Student: The target is an HTH marR-type domain-containing protein, and the binder is a 92-residue minibinder. The structures and the outcomes we discuss are all computed predictions; no assay has measured any of this binding.
Target sequence: MRFFRPHLAEHGLTEQQWRVIRLLHQHGELESGQLAPLACILPPSLCGVLARLEEAGLVCRRRDARDQRRSLVSLAAAGLACFESMRGQMEENYRLLEQRLGEDKVVLLHTLLHELKGLRP
Starting binder sequence: SILKEIMNVVKTLKGIDADLAMDKMEILQEIVNDPEWGFSKKQRKALQKEIDDFLKVYDRYLNGDENVSEDDVVDQFKKNLLSFLKLIASLN

Co-folded model of the target and the binder:
């Protein structure tokens, strides 16, 4: 993420905030209880992350019309615009990273972990 | 084995920072989240604890805790990744 952190800062985002935005874009509206495990964020930390995103107008929260005890989270229009702006910058940064790290053990570790993930019993 | 190869890479790993370590922990979280791995409840809890232990240190680092350096995050990552892999290996 060191190639991506300057772009996050330009948008006023922390890395955890970015993970939530990315997941909401990928999955659409999600129940708040689903976000922590999907985003790999500790549940106590998620509360603060969501509060700051809501304050910034990047996400919306609503109660489920069918079960008002459930809280649902979705991207606001500004959150979607932020994601689309970040997406383009991140694609260019991945290209530059690949050029710098060709035989780096970090790249090897990444590859091996993805291979492990695919080897399910 | 792929587990032994990953463990060897981790032991000699250089050039990783806190952000890259977090990226690798996301891959581990995807393994824990995947129902096709067939982890028991006890196994899943133990694997998740390794991820959560790293996240506690990472969150402190992100929040500017002066007692947590980037080196501390990287050291925690290596510890938790190795423990996670040992748990996976013990499934066979």
């Amino acid at each position: 993420m060191r190639f991506f952190r300057p772009h996050l800062a330009e948008h006023g985002l922390t890395e955890q905030q970015w993970r939530v935005i990315r997941l909401l874009h990928q999955h659409g509206e999600l129940e708040s209880g689903q976000l922590a495990p999907l985003a790999c964020i500790l549940p106590p930390s998620l509360c603060g992350v969501l509060a700051r995103l809501e304050e910034a107008g990047l996400v919306c929260r609503r109660r489920d019309a069918r079960d008002q005890r459930r809280s649902l989270v979705s991207l606001a229009a500004a959150g979607l615009a932020c994601f689309e702006s970040m997406r383009g910058q991140m694609e260019e940064n991945y290209r530059l990273l690949e050029q710098r790290l060709g035989e780096d053990k970090v790249v090897l570790l990444h590859t091996l972990l993805h291979e492990l993930k695919g080897l399910r019993p | 084995s792929i587990l032994k190869e990953i463990m060897n890479v981790v032991k000699t790993l250089k050039g990783i920072d806190a952000d890259l370590a977090m990226d690798k922990m996301e891959i581990l979280q995807e393994i824990v989240n995947d129902p096709e791995w067939g982890f028991s409840k006890k196994q899943r809890k133990a694997l998740q604890k390794e991820i959560d232990d790293f996240l506690k240190v990472y969150d402190r680092y992100l929040n500017g805790d002066e007692n947590v350096s980037e080196d501390d995050v990287v050291d925690q990552f290596k510890k938790n990744l190795l423990s996670f892999l040992k748990l996976i290996a013990s499934l066979n």
The first variant is D19F/K24R/Y58H. On the binder's helix 2, D19 packs on target M1 and forms a salt bridge with target R5, while K24 hydrogen-bonds to H110 and packs on H110 and L113. Y58, on helix 3, only grazes E15. What happens?

Tutor: The variant ranks better than the start, so all three mutations enter the working design. F19 now packs on target F4 and E15. R24 hydrogen-bonds to the backbone of V106 and packs on L109, H110 and L113; H58 still makes only light contact, with E15 and R19. A likely reason is that F19's aromatic ring suits F4, though the three mutations aren't separated here.

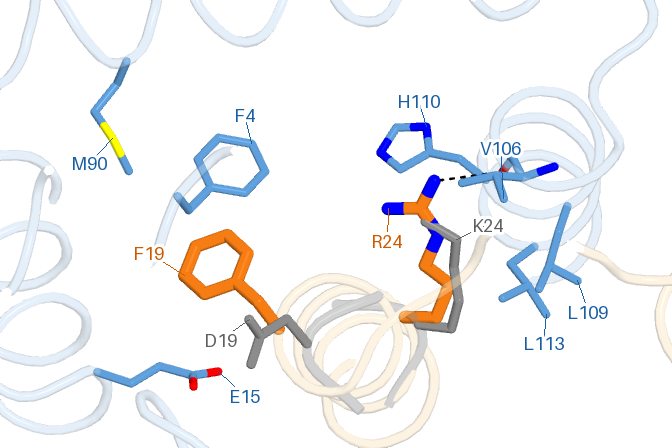
Binder mutations D19F and K24R near target F4, E15, V106, L109, H110 and L113, with old side chains gray, new ones orange and target residues blue. Only one of the repeated predictions is pictured each time, with dashes for its possible hydrogen bonds; a bond that most other predictions lack is treated as absent in the text.

Student: Next is I31W/W37Q. I31, on helix 2, packs on target L116 and K117. W37, in the loop that follows, covers L116, K117, R120 and P121. Does moving the tryptophan pay?

Tutor: No, this variant ranks worse, and the working design stays as it was. W31 packs on L116, K117 and R120, but Q37 has only slight contact with K117, R120 and P121. Elsewhere, L3 loses L116, E30 loses its packing on K117, and D34 loses its salt bridge with R120. Glutamine is smaller and more polar than tryptophan, so it probably covers this patch less well.

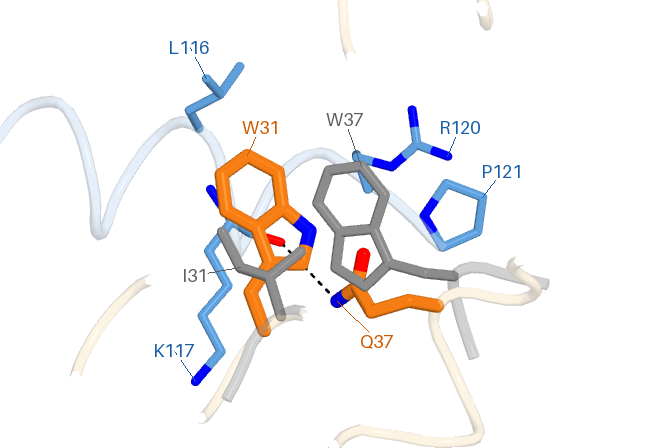
Binder mutations I31W and W37Q beside target L116, K117, R120 and P121.

Student: Now L13Q/F19L/D52W. L13, in the loop after helix 1, packs on target K105 and V106; F19 packs on F4 and E15; D52, on helix 3, packs on L42.

Tutor: The calculation strongly disfavors it, and none of the three is kept. The predicted pose is too uncertain to read new contacts from. One plausible factor is that Q13 puts a polar side chain where leucine packed on V106, but the blame can't be divided.

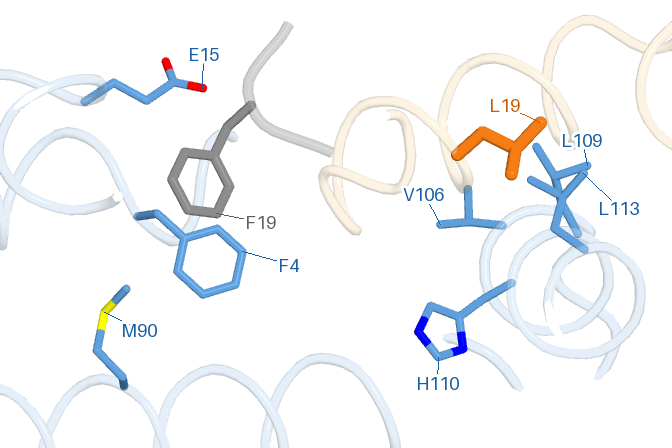
Binder mutation F19L, laid onto the earlier design's pose, near target F4, E15 and M90.

Student: What about F19D/M22G? It returns position 19 to its starting aspartate. F19 packs on target F4 and E15, and M22, also on helix 2, packs on R19 and C40.

Tutor: It is predicted to be very harmful, so F19 and M22 both remain. No reliable pose emerges, which leaves the new contacts unknown. Glycine has no side chain to replace methionine's packing, and that may contribute; the share due to F19D is unresolved.

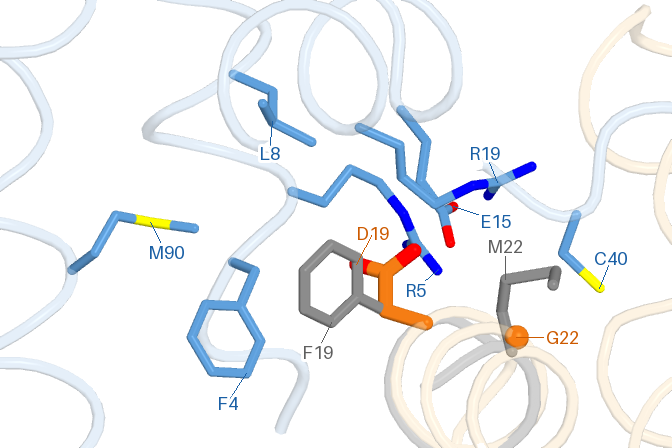
Binder mutations F19D and M22G, laid onto the earlier design's pose, near target F4, R5, E15, R19 and C40.

Student: The next variant is I27L/L55M/K56W. I27, on helix 2, packs on target L113, H114 and K117. On helix 3, L55 packs on C40 and L42, and K56 lightly touches L42.

Tutor: It is expected to be a weaker binder, and the working design is unchanged. L27 keeps L113 and H114 but loses K117. M55 holds the same contacts as before, and W56 packs more fully on L42. These contacts don't clearly explain the drop.

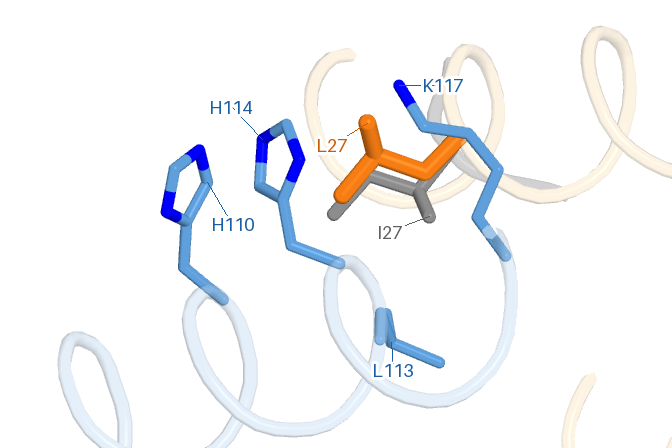
Binder mutation I27L near target H110, L113, H114 and K117.

Student: Then I6F/E30R. I6, on helix 1, packs on target L112, L113 and L116. E30, on helix 2, packs on K117 and forms a salt bridge with it.

Tutor: This one ranks far worse and is dropped. The model can't place the variant with confidence, so its contacts are unknown. R30 would bring a positive charge towards the positive K117, a likely source of repulsion, but I6F could matter as well.

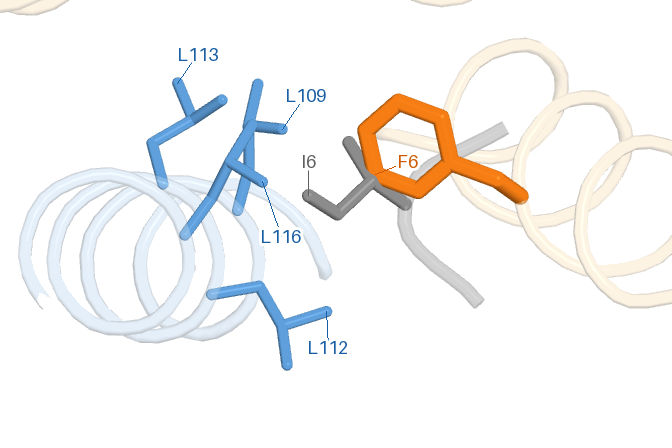
Binder mutation I6F, laid onto the earlier design's pose, near target L109, L112, L113 and L116.

Student: Consider D52N/L55I, both on helix 3. D52 packs on target L42, and L55 on C40 and L42.

Tutor: The calculation favors this pair, and both mutations join the working design. N52 still packs on L42, and I55 on C40 and L42. Meanwhile I2 loses L112, E26 loses its salt bridge with R19, and Q29 loses C40. The contacts therefore don't explain the gain, nor do they show which mutation brings it.

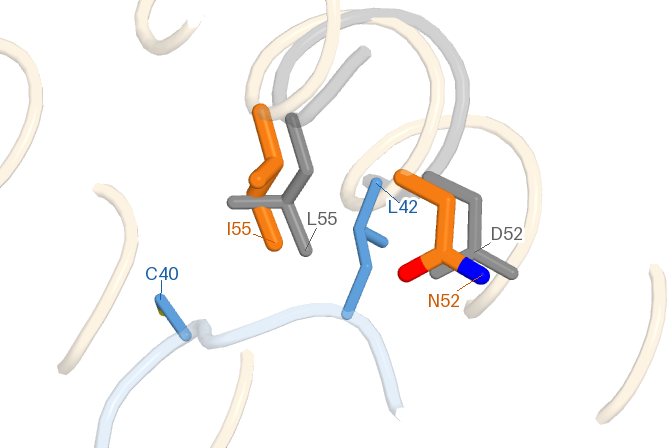
Binder mutations D52N and L55I near target C40 and L42.

Student: R24K is a single mutation that restores the starting lysine. In the working design, R24 has a salt bridge with target E98, a hydrogen bond to the backbone of V106, and packing on L109, H110 and L113. Is lysine good enough?

Tutor: It ranks worse, so R24 stays. K24 hydrogen-bonds to H110 and packs on H110 and L113, but the links to E98, V106 and L109 are gone. I2 gains L112 and F19 gains M1, without rescuing the result. Both side chains are positive; arginine's larger group can form more hydrogen bonds, which probably helps here.

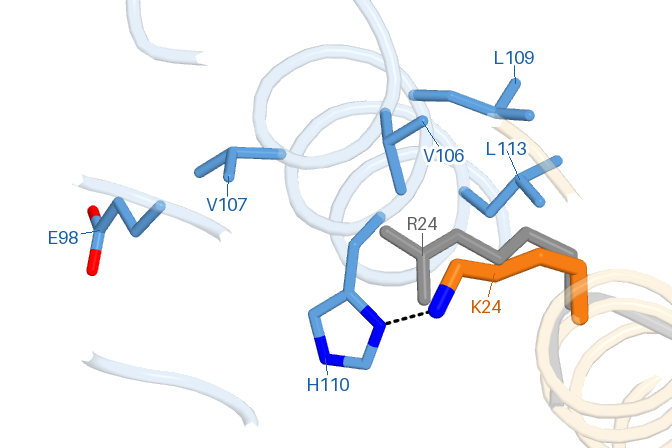
Binder mutation R24K near target E98, V106, L109, H110 and L113.

Student: F19D/R24Y changes both helix 2 positions. F19 now packs on target F4, E15 and Y94, and R24 has the contacts you just described.

Tutor: It is expected to be a much weaker binder, and neither mutation is carried forward. The new contacts can't be trusted. Y24 lacks the positive charge that pairs with E98, which may be part of the problem, but F19D changes at the same time.

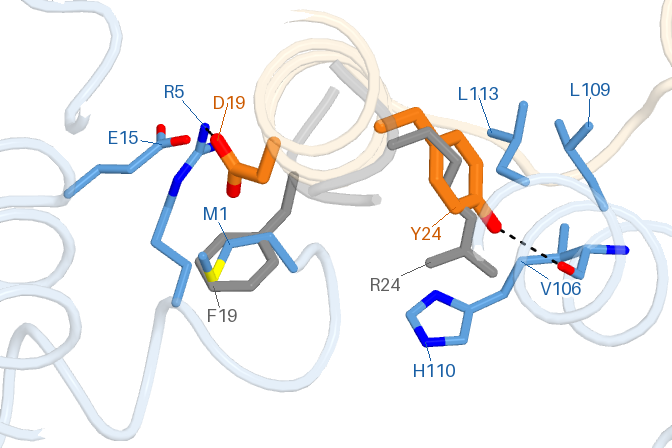
Binder mutations F19D and R24Y near target R5, E15, V106, L109, H110 and L113.

Student: What of F19I/M25Y/F77L? F19 packs on target F4, E15 and Y94. M25, on helix 2, just brushes C40, and F77, on helix 4, packs on L109.

Tutor: It is predicted to be severely harmful, and the working design stands. Again there is no dependable pose. Two aromatic rings are lost, at 19 and 77, which may weaken packing; the variant can't say which loss counts, or whether Y25 is at fault.

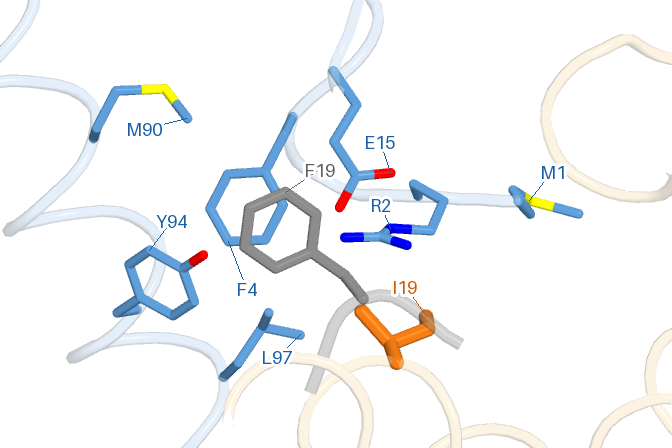
Binder mutation F19I near target M1, F4, E15, M90 and Y94.

Student: F19I returns with a different partner, L20M. F19's contacts are the same, and L20, its neighbor on helix 2, packs on target Y94 and L97.

Tutor: This variant also ranks far worse, and neither mutation is kept. Here the new contacts are readable: I19 packs on F4 and R5, losing E15 and Y94, while M20 shifts to L101 and V106. I2 gains L112 and Q29 gains C40. Isoleucine has no ring to set against F4 and Y94, a possible reason, though L20M is entangled with it.

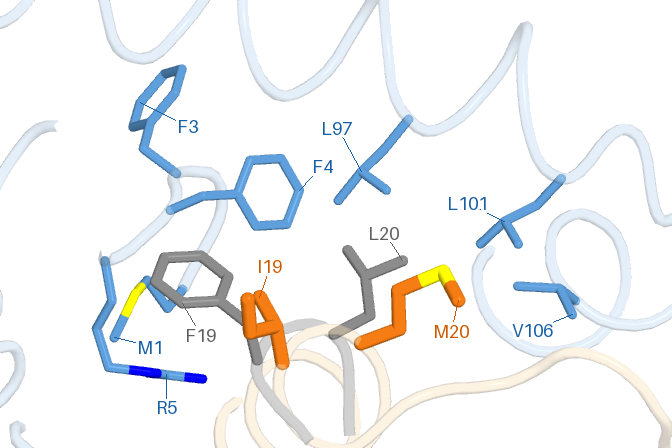
Binder mutations F19I and L20M near target F4, R5, L97, L101 and V106.

Student: D23F stands alone. D23, on helix 2, hydrogen-bonds to target Y94. Could an aromatic ring do better?

Tutor: It looks harmless: the variant ranks about level with the working design, which keeps D23. F23 packs on Y94 and H110. Aromatic packing probably makes up for the lost hydrogen bond.

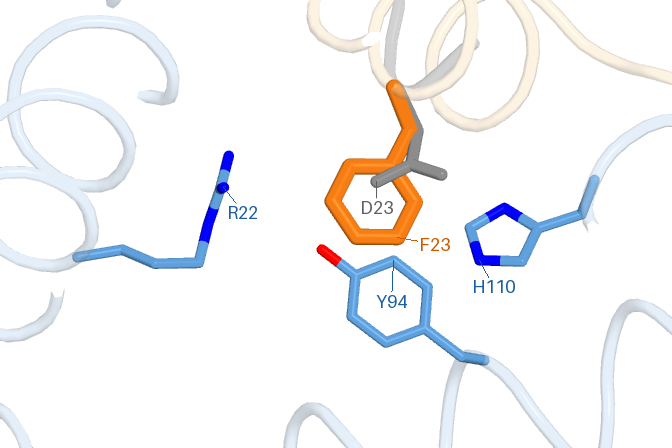
Binder mutation D23F near target R22, Y94 and H110.

Student: Next comes I6M/M25K/E30L. I6 packs on target L112, L113 and L116, M25 barely meets C40, and E30 packs on K117 and pairs with its charge.

Tutor: The calculation disfavors it heavily, so all three original residues remain. No pose is firm enough to describe. L30 can't form a salt bridge with K117, one likely cost among three simultaneous changes.

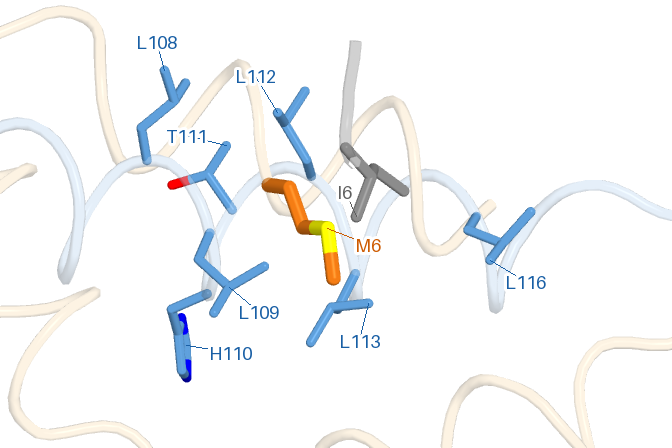
Binder mutation I6M, laid onto the earlier design's pose, near target L109, L112, L113 and L116.

Student: I6Y tests position 6 by itself. I6 has the same three leucine contacts. What does tyrosine do?

Tutor: It ranks far worse, and this time the effect belongs to one mutation. Y6 packs on L112 and hydrogen-bonds to E115, but loses L113 and L116. I2 also loses E115, L116 and L119. New contacts from E26 to R19, Q29 to C40 and W37 to K117 don't compensate. Tyrosine is bulkier and more polar than isoleucine, so it probably fits this leucine-rich surface poorly. I6 stays.

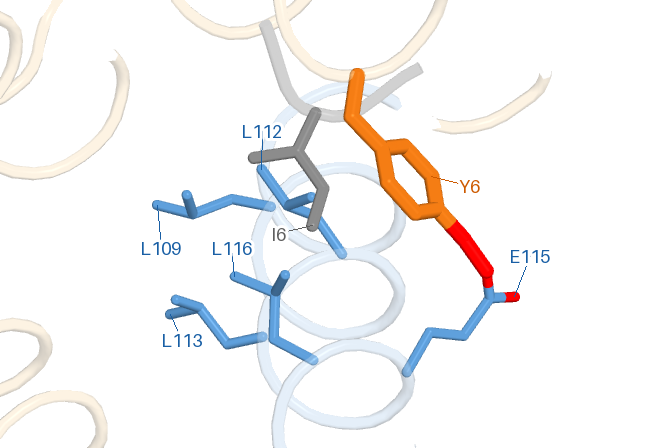
Binder mutation I6Y near target L109, L112, L113, E115 and L116.

Student: Now F19M/E26W/D34Y. F19 packs on target F4, E15 and Y94. E26, on helix 2, packs on R19 and C40 and has a salt bridge with R22. D34, in the loop after that helix, has one with R120.

Tutor: It is expected to be a far weaker binder, and nothing is carried forward. M19 packs on M1, F4 and E15. W26 keeps R19 and C40 and hydrogen-bonds to the backbone of L38. Y34 scarcely touches K117. Q29 gains C40, while I2 loses L119. Two salt bridges to arginines disappear, a plausible cost, but the three mutations can't be separated.

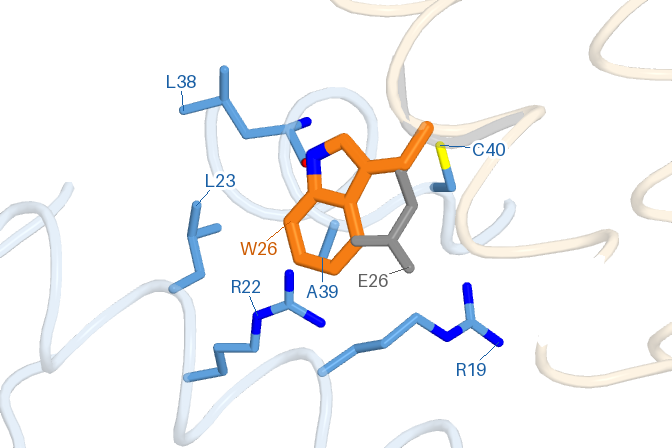
Binder mutation E26W near target R19, R22, L38 and C40.

Student: E26M changes that position alone. E26 again packs on target R19 and C40 and pairs with R22. Does a nonpolar side chain help?

Tutor: Yes, it ranks better, and M26 enters the working design. M26 packs on R19, L23 and C40. The salt bridge with R22 is now made by D23; F19 gains W18, and L20 exchanges L97 for F4. N52 loses L42. Methionine is nonpolar, which likely suits L23 and C40.

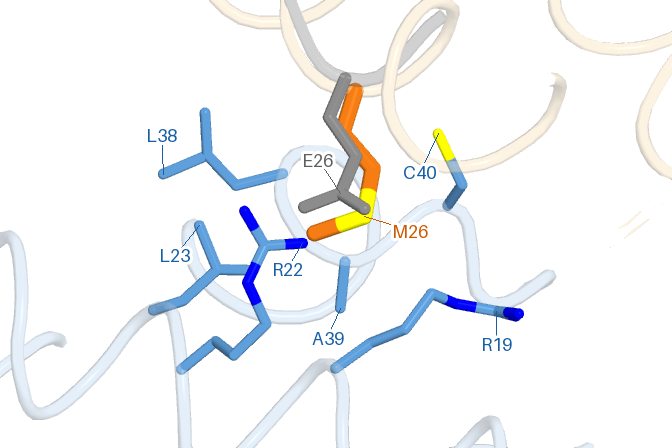
Binder mutation E26M near target R19, R22, L23 and C40.

Student: So which design is best overall?

Tutor: The one with E26M, which carries D19F/K24R/Y58H/D52N/L55I/E26M and ranks far better than the start.
Final binder sequence: SILKEIMNVVKTLKGIDAFLAMDRMMILQEIVNDPEWGFSKKQRKALQKEINDFIKVHDRYLNGDENVSEDDVVDQFKKNLLSFLKLIASLN

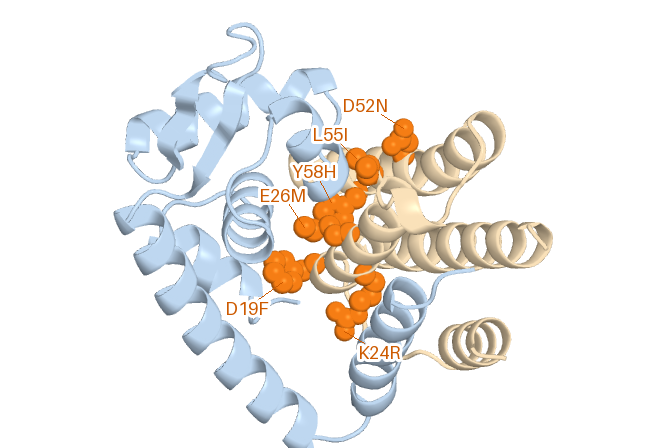
The whole final complex, with the target pale blue, the binder pale orange and the side chains that differ from the start shown as orange spheres.

Student: What does this target want from a binder?

Tutor: The predictions favor a nonpolar face on helix 1: I2, L3, I6 and V9 lie along target leucines 108, 109, 112, 113 and 116. Keep isoleucine at 6. Tyrosine alone is predicted to be very harmful there, and the variants with phenylalanine or methionine also fare badly, though with other changes present.

On helix 2, they favor an aromatic residue at 19, near F4, E15, W18 and M90. Every variant replacing F19 ranks far worse, but always with other mutations, so that lesson is strong rather than proven. Position 24 wants arginine over lysine, and 26 wants methionine over glutamate; tryptophan at 26 was tried only in company. Position 23 tolerates aspartate or phenylalanine.

Keep a negative charge at 30, facing K117, and a broad nonpolar residue at 37, near L116 and P121. Both rest on contacts and combined variants. On helix 3, N52 and I55 are favored as a pair. Above all, avoid polar or bulky intrusions into the leucine surface, and don't assume that a new contact makes up for a lost one.